# An antibody Fv against a coil containing protein from Zobellviridae

The target was a coil containing protein from unclassified Zobellviridae, or possibly one domain of it: MSTVYILNRTRLIGENLEMHTRSTQAVCTELDIAHREMMERVADEIGRLARKGAREIYTTPLASNGNGIVIHYDDDEGVPMECYYQISTRELISE

The starting binder was an antibody Fv: VH: QVQLQESGPGLVKPSETLSLTCAVSGHSVSDVPQWGWIRQPPGRGLEWIGSIFLGEFPDTNPSLKSRATISVDTSKNQFSLKLNSVTAADTAVYYCARYLGSRSAVDYWGQGTLVTVSS VL: DIQLTQSPSFLSASVGDRVTIICRASQGINNFLAWYQQKPGKAPKLLIYAAKKLQSGVPSRFSGSGSGTEFTLTISSLQPEDFATYYCQQSYSYPLTFGQGTKVEIK

Here is the predicted structure of the unmutated complex.
């Protein structure tokens, strides 16, 4: 049995935090690698949002366990938005 | 349009488990990032019990000392609370809640259900 | 845990009055503050989130201000339906916590 760590991103697809899409960003064999992938993608996303005119960009932990980050921002029209990155744990079944 | 409805026993004996279910209509439980539970003892203020984020990441109030479990059943469009080893101090109106994203303001509340813990 | 203290705990006011309720946090919470209205026998209703953003469907006589550790809910002209208990709530850190409440009654 092997443990894998799945990095997911959730983005809004509607206004006022009501609808989201979720996509897998990476599948990792080590938690440290998953954290490194998460931090890199969070930094890239912040840069992308800033270039698109987002304002008031900051981050908070997603949950108390530390395996997720929320990017908070206002879009270029002042609408509050969120983007989440989180790490899930799954069992790899190899037979 | 979104409606939340608590259900469960209104009377629970001390040391037993309080179980509540929140039925969600007007929205899919899986489309909203955070759901949870808040309670209010009669004549008292509001106390956060906990929440579950994305159906996978629960957080509960440390004051409940790990007695609370929050879970989601997407096939029934419901989420639930179990509170173990209850005492009279757990007597309260229990509200199920939809949280506004990760900002955790509560934009939809159930009607509330009184649960009394008594012999 | 972040403690929220509301003042006053009770106030008596007349229809048409300007009402101000203060919520103080035991540490900085940025703008992670919400305000709720609760009438007897009813669930709370969200009024303000992110310290100052008005929830959809809430009358414009309600407004919120503040950041960091001190926040204010203002009702610019009190209406008969505004007599209720008001709570602040922080979501800066877990556990989420509420103020003790402010009961607004008719004079």
């Amino acid at each position: 049995m092997s443990t894998v760590y799945i990095l997911n991103r959730t983005r809004l697809i509607g206004e006022n935090l009501e609808m989201h899409t979720r996509s897998t960003q990476a599948v990792c064999t080590e938690l440290d690698i998953a954290h490194r992938e998460m931090m890199e993608r969070v930094a890239d996303e912040i840069g992308r949002l800033a270039r698109k005119g987002a304002r008031e960009i900051y981050t908070t932990p997603l949950a108390s366990n530390g395996n997720g980050i929320v990017i908070h921002y206002d879009d270029d029209e002042g609408v509050p938005m969120e983007c989440y990155y989180q790490i899930s744990t799954r069992e790899l079944i190899s037979e | 349009q979104v409606q939340l409805q608590e259900s469960g026993p209104g009377l629970v004996k001390p040391s037993e488990t309080l179980s509540l279910t929140c039925a969600v209509s007007g929205h899919s439980v899986s489309d909203v990032p955070q759901w949870g539970w808040i309670r209010q003892p009669p004549g008292r203020g509001l106390e956060w019990i906990g929440s579950i984020f994305l159906g996978e990441f629960p957080d509960t109030n440390p004051s409940l000392k790990s007695r609370a479990t929050i879970s989601v059943d997407t096939s029934k469009n419901q989420f639930s609370l179990k509170l173990n080893s209850v005492t009279a101090a757990d007597t309260a109106v229990y509200y199920c809640a939809r949280y506004l994203g990760s900002r955790s303001a509560v934009d939809y509340w159930g009607q509330g259900t009184l649960v009394t813990v008594s012999s | 845990d972040i403690q929220l203290t509301q003042s006053p705990s009770f106030l008596s006011a007349s229809v048409g009055d300007r009402v101000t309720i203060i919520c103080r946090a035991s540490q900085g919470i940025n703008n992670f503050l919400a305000w709720y209205q609760q009438k007897p026998g009813k669930a709370p209703k969200l009024l303000i989130y992110a310290a100052k953003k008005l929830q959809s469907g809430v009358p414009s006589r309600f407004s919120g201000s503040g950041s960091g550790t001190e926040f204010t809910l203002t009702i610019s002209s009190l209406q008969p339906e505004d007599f209720a208990t008001y709570y602040c709530q922080q979501s800066y850190s877990y556990p989420l916590t509420f103020g003790q409440g402010t009961k607004v009654e008719i004079k």

The site lay across the target's strands and neighbouring loops. Target Leu17, Leu62, Val70 and Tyr84 offered hydrophobic surface, while target Arg22, Glu82 and Arg90 supplied charge. The heavy-chain loops made most of the starting contacts. Residues are numbered sequentially along each chain, not by an antibody convention. All structures and binding effects described here were computed, not measured.

## The light-chain edge and the surface around target Tyr84

The first variant carried light-chain K53S, replacing a CDR-L2 lysine that only grazed target Asp74 and Pro80. Predicted affinity was about the same as for the parent, meaning the best design so far. Serine found no stable partner, and the lysine had probably contributed little in this pose. The parent was retained.

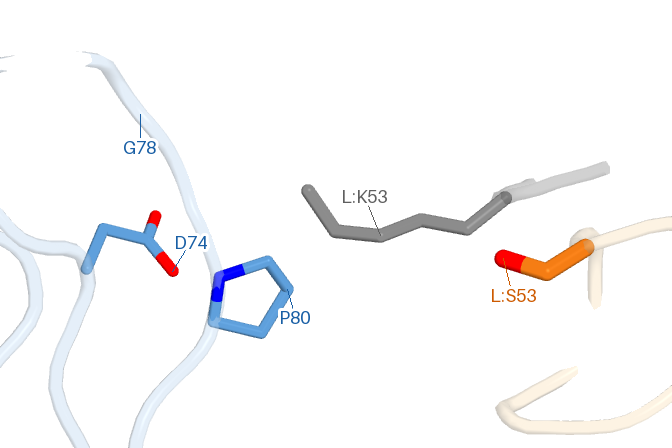
Light-chain K53S is shown near target Asp74, Gly78 and Pro80, with the old side chain gray, the new one orange and target residues blue. Each close-up shows one of several predicted models, with close polar atoms joined by dashes; the description keeps to bonds found in a majority of the models.

Heavy-chain P33M/D59E changed a CDR-H1 proline that rested on target Tyr84 and a CDR-H2 aspartate that hydrogen-bonded to target Ser64. The pair was expected to make little difference and was not kept. Methionine made no lasting contact, while glutamate reproduced the bonds to the serine's side chain and backbone. The longer acid seemed to be accommodated, although the two effects could not be separated.

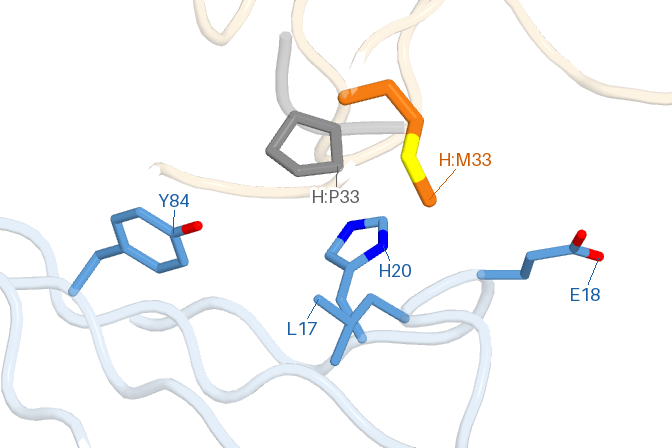
Heavy-chain P33M is shown with target Leu17, Glu18, His20 and Tyr84.

Next came heavy-chain Q34Y/light-chain Y94I. The glutamine, in CDR-H1, had no consistent target contact, and the tyrosine, in CDR-L3, brushed target Leu62 and Ser64. Predicted affinity was higher, and this variant became the parent.

Heavy-chain Tyr34 now lay against target Tyr84, whereas light-chain Ile94 had no firm contact. Heavy-chain Val32 met target Glu18, heavy-chain Leu54 moved from target Gln86 to Met19, and heavy-chain Asp59 lost its bond to the target Ser64 backbone. The new aromatic packing was a plausible source of the gain, but neither mutation was tried alone.

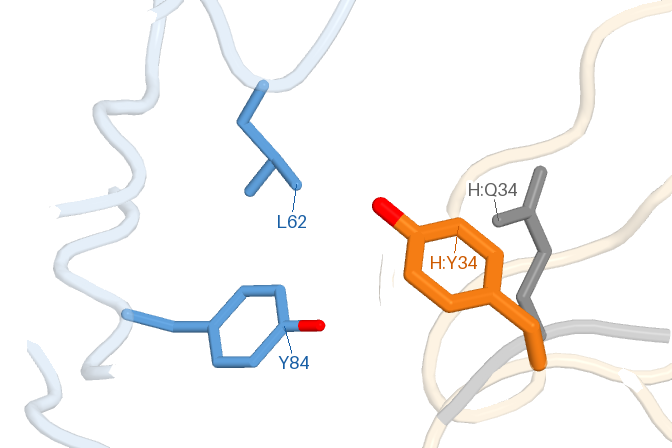
Heavy-chain Q34Y is shown with target Leu62 and Tyr84.

Heavy-chain S102D altered a closely engaged CDR-H3 residue. The serine sat against target Val70 and Tyr84, bonded through its backbone to target Glu82 and Tyr84, and also offered its hydroxyl to that glutamate. The mutation was predicted to diminish binding sharply and was discarded. No reliable pose emerged, so the explanation rests on chemistry: aspartate would replace a small hydrogen-bond donor with a negative charge right beside another carboxylate.

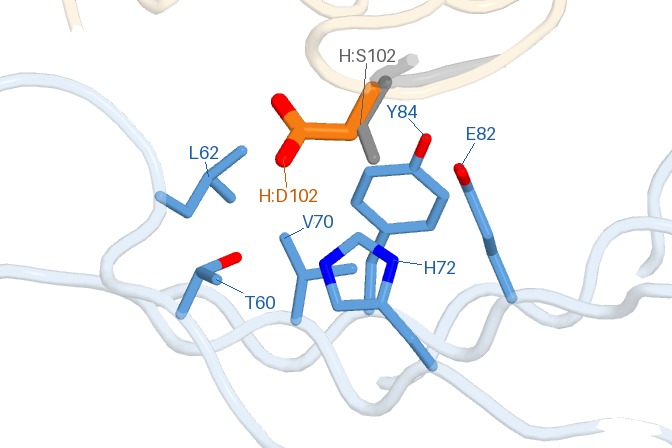
Heavy-chain S102D is shown among target residues including Val70, His72, Glu82 and Tyr84.

## CDR-H2, CDR-L1 and CDR-H1

Heavy-chain P58V replaced a CDR-H2 proline that had no regular contact with the target. Predicted affinity was much lower, and the proline stayed. Valine made no contact either, but the pose shifted. Heavy-chain Asp31 traded its backbone bond with target Met19 for a bond to target His20, and heavy-chain Asp59 reached target Ala63. Heavy-chain Val32 and Leu54 lost their packing on target Glu18 and Met19. The proline may have supported a loop shape that this pose needed.

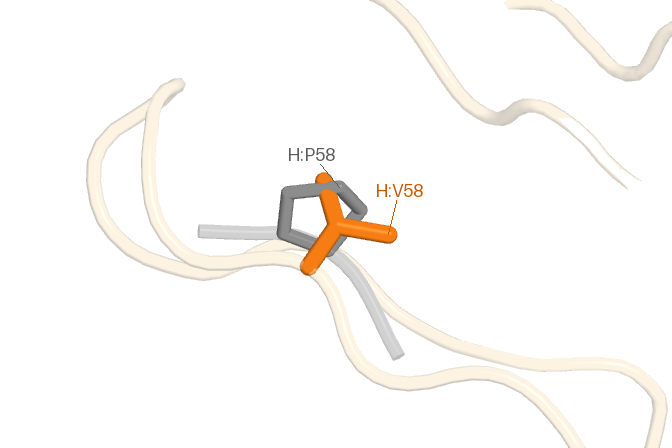
Heavy-chain P58V is shown with no target residue close enough to draw.

Light-chain N30R put a long, positive side chain in CDR-L1, where asparagine had no steady partner. This was expected to hurt, and the parent stood. The arginine did form a salt bridge with target Glu56 and lean on target Tyr58, but the Fv moved. CDR-H2 gained contacts with target Ala63, Ile87 and Ser88, while CDR-H1 lost contacts with target Glu18 and Met19. The rearrangement apparently cost more than the salt bridge returned.

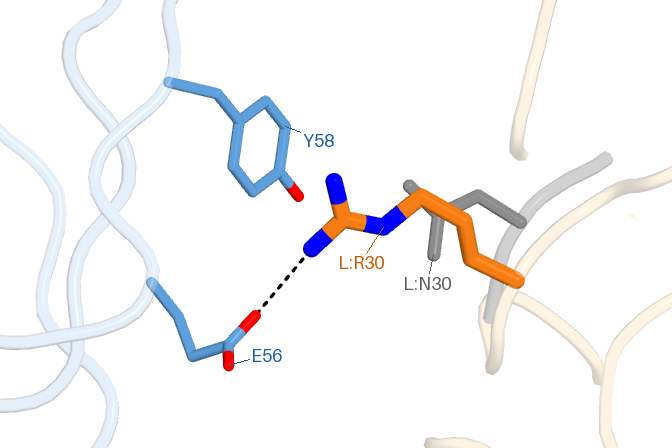
Light-chain N30R is shown with target Glu56 and Tyr58.

Heavy-chain L54R exchanged the CDR-H2 leucine that lay against target Met19. It was predicted to diminish binding greatly and was not carried forward. The complex could not be modelled with confidence. Arginine may have been hard to desolvate in a spot suited to a hydrophobic group, and nearby target Arg22 could have repelled it.

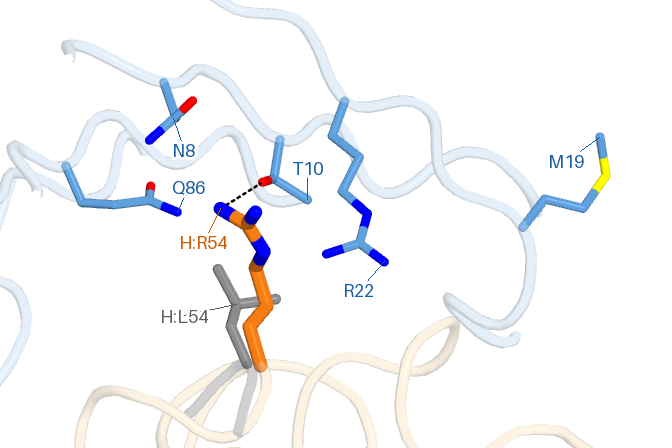
Heavy-chain L54R is shown with target Asn8, Thr10, Met19, Arg22 and Gln86.

Heavy-chain P33A trimmed the CDR-H1 proline, which in this parent touched target Leu12 and Tyr84. Predicted affinity was much higher, and the variant became the parent.

Alanine itself only skimmed target Leu17, but the Fv settled differently. Heavy-chain Val32 now packed against target Leu17 and His20, and heavy-chain Tyr34 also reached that leucine. Earlier CDR-H1 contacts with target Glu18 and Met19 were given up. The benefit therefore seemed indirect, with a small residue letting its neighbours close around a hydrophobic side chain. Methionine had brought no gain here, which suggested that size mattered as well as removal of the proline ring, though it had been tried in another parent alongside a second mutation.

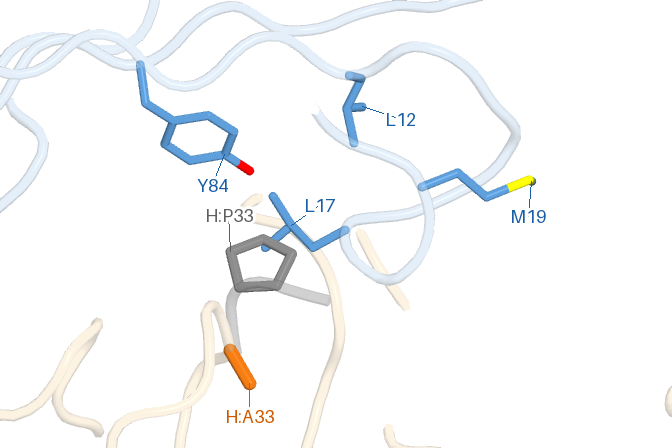
Heavy-chain P33A is shown with target Leu12, Leu17, Met19 and Tyr84.

Heavy-chain P58V was then tried in the new parent, where the proline shared a backbone hydrogen bond with target Ser64. This time predicted affinity hardly moved, and the parent was kept. Valine made only glancing contact with target Ala63 and Ser64. The new pose perhaps depended less on the proline's rigidity, although the contacts did not explain the tolerance.

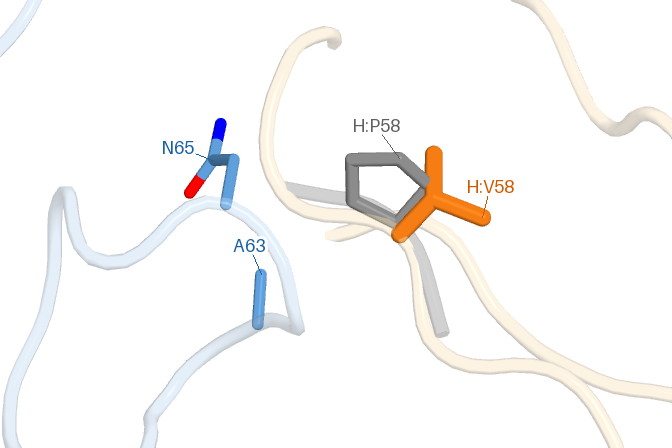
Heavy-chain P58V is shown with target Ala63 and Asn65.

## Around target Glu15, Leu17 and Asp74

Heavy-chain L100Q/G101L changed adjacent CDR-H3 residues. The leucine lay along target Asn16, Leu17 and Glu18 and made a backbone hydrogen bond with target Leu17. The glycine lightly touched target Leu17, Glu82 and Tyr84. Together the mutations were expected to hurt badly, and both were dropped.

Glutamine kept only a faint contact with target Leu17, and the new leucine reached target Leu12. Heavy-chain Val32 picked up target Thr10, but heavy-chain Tyr34 came away from target Leu17, and packing on target Glu15 and Ser88 was also lost. Removing hydrophobic cover, crowding the glycine's position, or both could have been responsible.

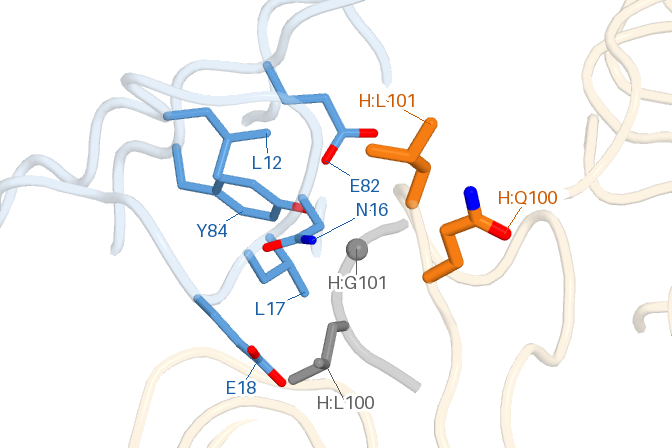
Heavy-chain L100Q/G101L is shown with target Leu12, Asn16, Leu17, Glu18, Glu82 and Tyr84.

Light-chain N30R came up again, with the asparagine still lacking a stable contact. Now it was predicted to boost binding, and the variant became the parent. The arginine formed a salt bridge with target Asp74 instead of target Glu56, and the pose held. The repositioning that accompanied heavy-chain P33A had probably brought an acid within easy reach, so that the charge pair could be added without sacrificing other contacts.

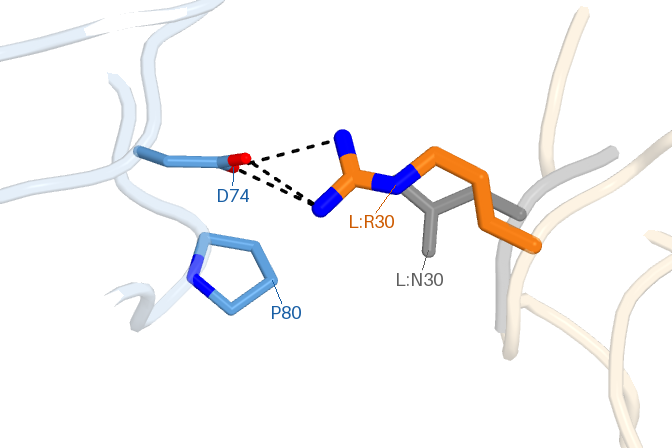
Light-chain N30R is shown with target Asp74 and Pro80.

Light-chain Y49S removed a framework tyrosine that both rested on and hydrogen-bonded to target Glu15. Predicted affinity was essentially unchanged, and the tyrosine was retained. Serine kept neither interaction. They may have been worth little overall, since water competes well for a glutamate's hydrogen bonds.

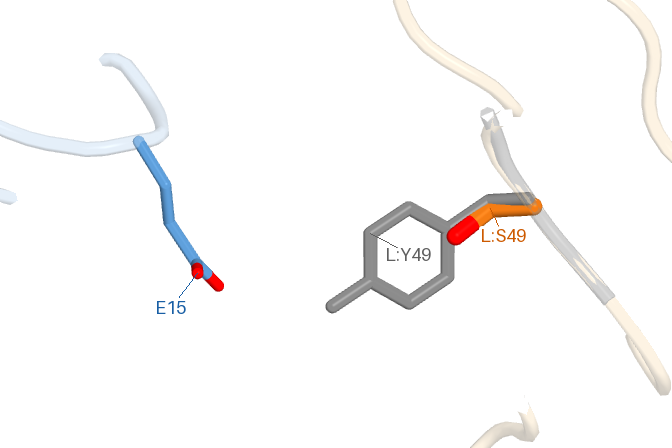
Light-chain Y49S is shown with target Glu15.

## The strand face and its rim

Heavy-chain F57V/R103Y altered two loops. The CDR-H2 phenylalanine spread across target Leu62, Ala63, Asn67, Gln86 and Ile87. The CDR-H3 arginine hydrogen-bonded to target Tyr58 and His72, lay against that histidine, and formed a salt bridge with target Glu82. Predicted affinity was far lower, so the parent remained.

Valine reached only target Leu62 and Ala63, and heavy-chain Leu54 lost target Gln86. The new tyrosine preserved the contacts with target Tyr58 and His72, but offered target Glu82 a backbone hydrogen bond in place of the salt bridge. An added bond from heavy-chain Tyr34 to target Tyr84 evidently did not compensate. Reduced packing and lost charge pairing were both plausible causes, in unknown proportion.

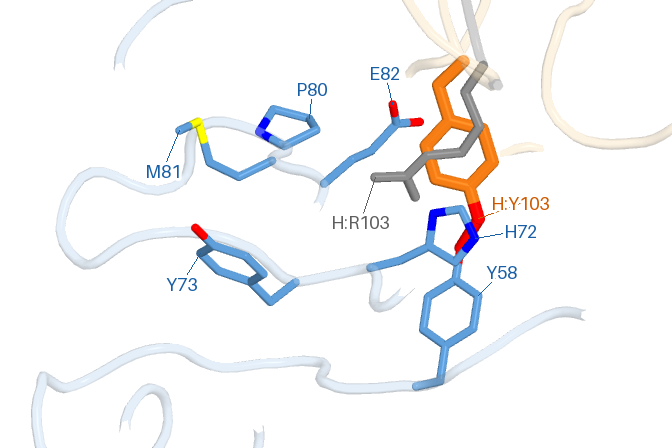
Heavy-chain R103Y is shown among target residues including Tyr58, His72 and Glu82.

Light-chain R30S replaced the arginine that paired with target Asp74. The mutation was expected to hurt and was not adopted. Serine had no persistent contact, and heavy-chain Leu54 also slipped off target Arg22. Like asparagine, serine lacked both length and charge, which supported the inference that the salt bridge was useful in this pose.

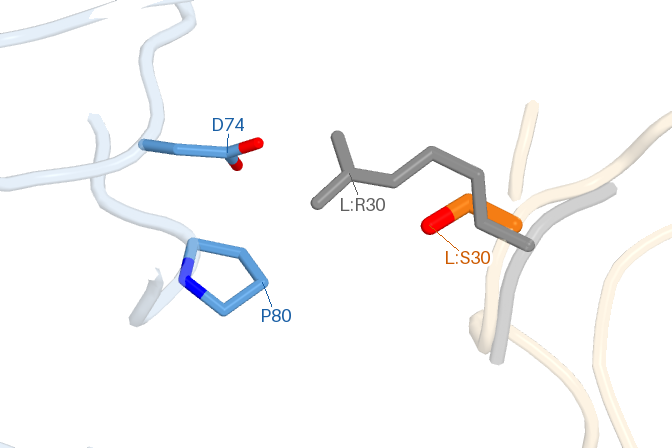
Light-chain R30S is shown with target Asp74 and Pro80.

Light-chain Y92N changed a CDR-L3 tyrosine that just reached target Tyr58. It was expected neither to help nor to hurt, and the parent was kept. Asparagine did not engage the target, and the salt bridge from light-chain Lys53 to target Glu15 disappeared. Both the ring and that bridge seemed to be minor contributors.

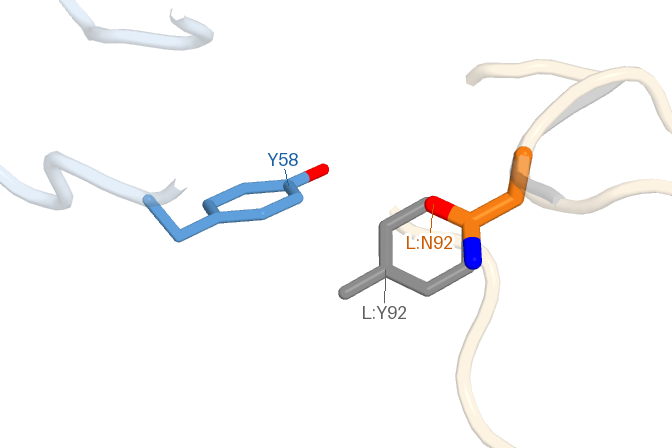
Light-chain Y92N is shown with target Tyr58.

Heavy-chain Y34F took the hydroxyl off the ring that lay against target Leu17 and Tyr84. Predicted affinity stayed about level, and tyrosine remained in place. Phenylalanine kept both contacts and added target Leu62, while light-chain Lys53 again lost its bridge to target Glu15. Whatever this position contributed probably came from the ring rather than the hydroxyl.

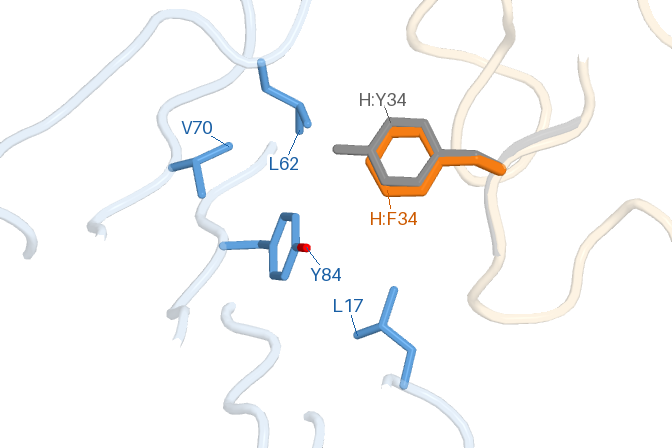
Heavy-chain Y34F is shown with target Leu17, Leu62, Val70 and Tyr84.

## The whole interface

The best design carried heavy-chain P33A/Q34Y and light-chain N30R/Y94I. Its predicted affinity was much higher than that of the starting Fv, and its interface was modelled with confidence.

Its sequence was: VH: QVQLQESGPGLVKPSETLSLTCAVSGHSVSDVAYWGWIRQPPGRGLEWIGSIFLGEFPDTNPSLKSRATISVDTSKNQFSLKLNSVTAADTAVYYCARYLGSRSAVDYWGQGTLVTVSS VL: DIQLTQSPSFLSASVGDRVTIICRASQGIRNFLAWYQQKPGKAPKLLIYAAKKLQSGVPSRFSGSGSGTEFTLTISSLQPEDFATYYCQQSYSIPLTFGQGTKVEIK

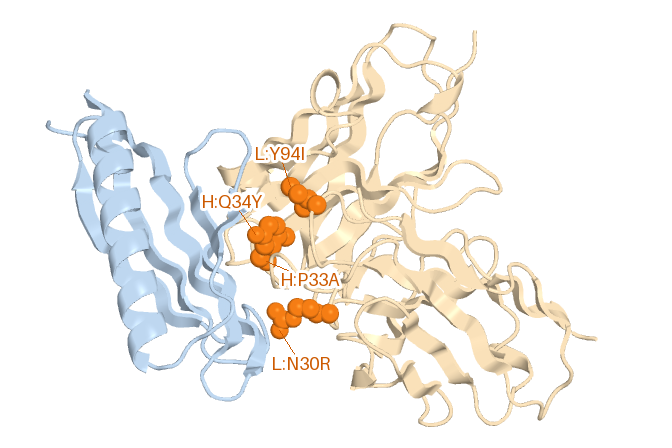
The final complex is shown with the target pale blue, the binder pale orange and the side chains that differ from the start as orange spheres.

The predictions favored hydrophobic cover over target Leu17, Leu62 and Tyr84. This came from heavy-chain Val32, Phe53, Phe57 and Leu100, together with either tyrosine or phenylalanine at heavy-chain position 34. A small alanine at heavy-chain position 33 appeared to let that packing form. Heavy-chain position 54 favored leucine over arginine, at least in the earlier pose. Heavy-chain Leu100 with Gly101, and Phe57 with Arg103, were best left intact, although each pair was only changed together.

Around that core, the predictions favored complementing the target's acids. Target Glu82 was served by a small hydrogen-bond donor, heavy-chain Ser102, and a cation, heavy-chain Arg103, while target Asp74 suited the long reach of light-chain Arg30. Heavy-chain Glu56 and Arg98 also paired with target Arg90 and Glu18, respectively, but were never varied. Light-chain positions 49, 53 and 92 each tolerated a smaller polar residue when tried.

The predictions argued against placing an acid beside target Glu82, making the packing residues smaller or more polar, and accepting a new salt bridge that displaced CDR-H1. They also favored judging each mutation in its current pose, since heavy-chain P58V and light-chain N30R both fared differently once the Fv had moved.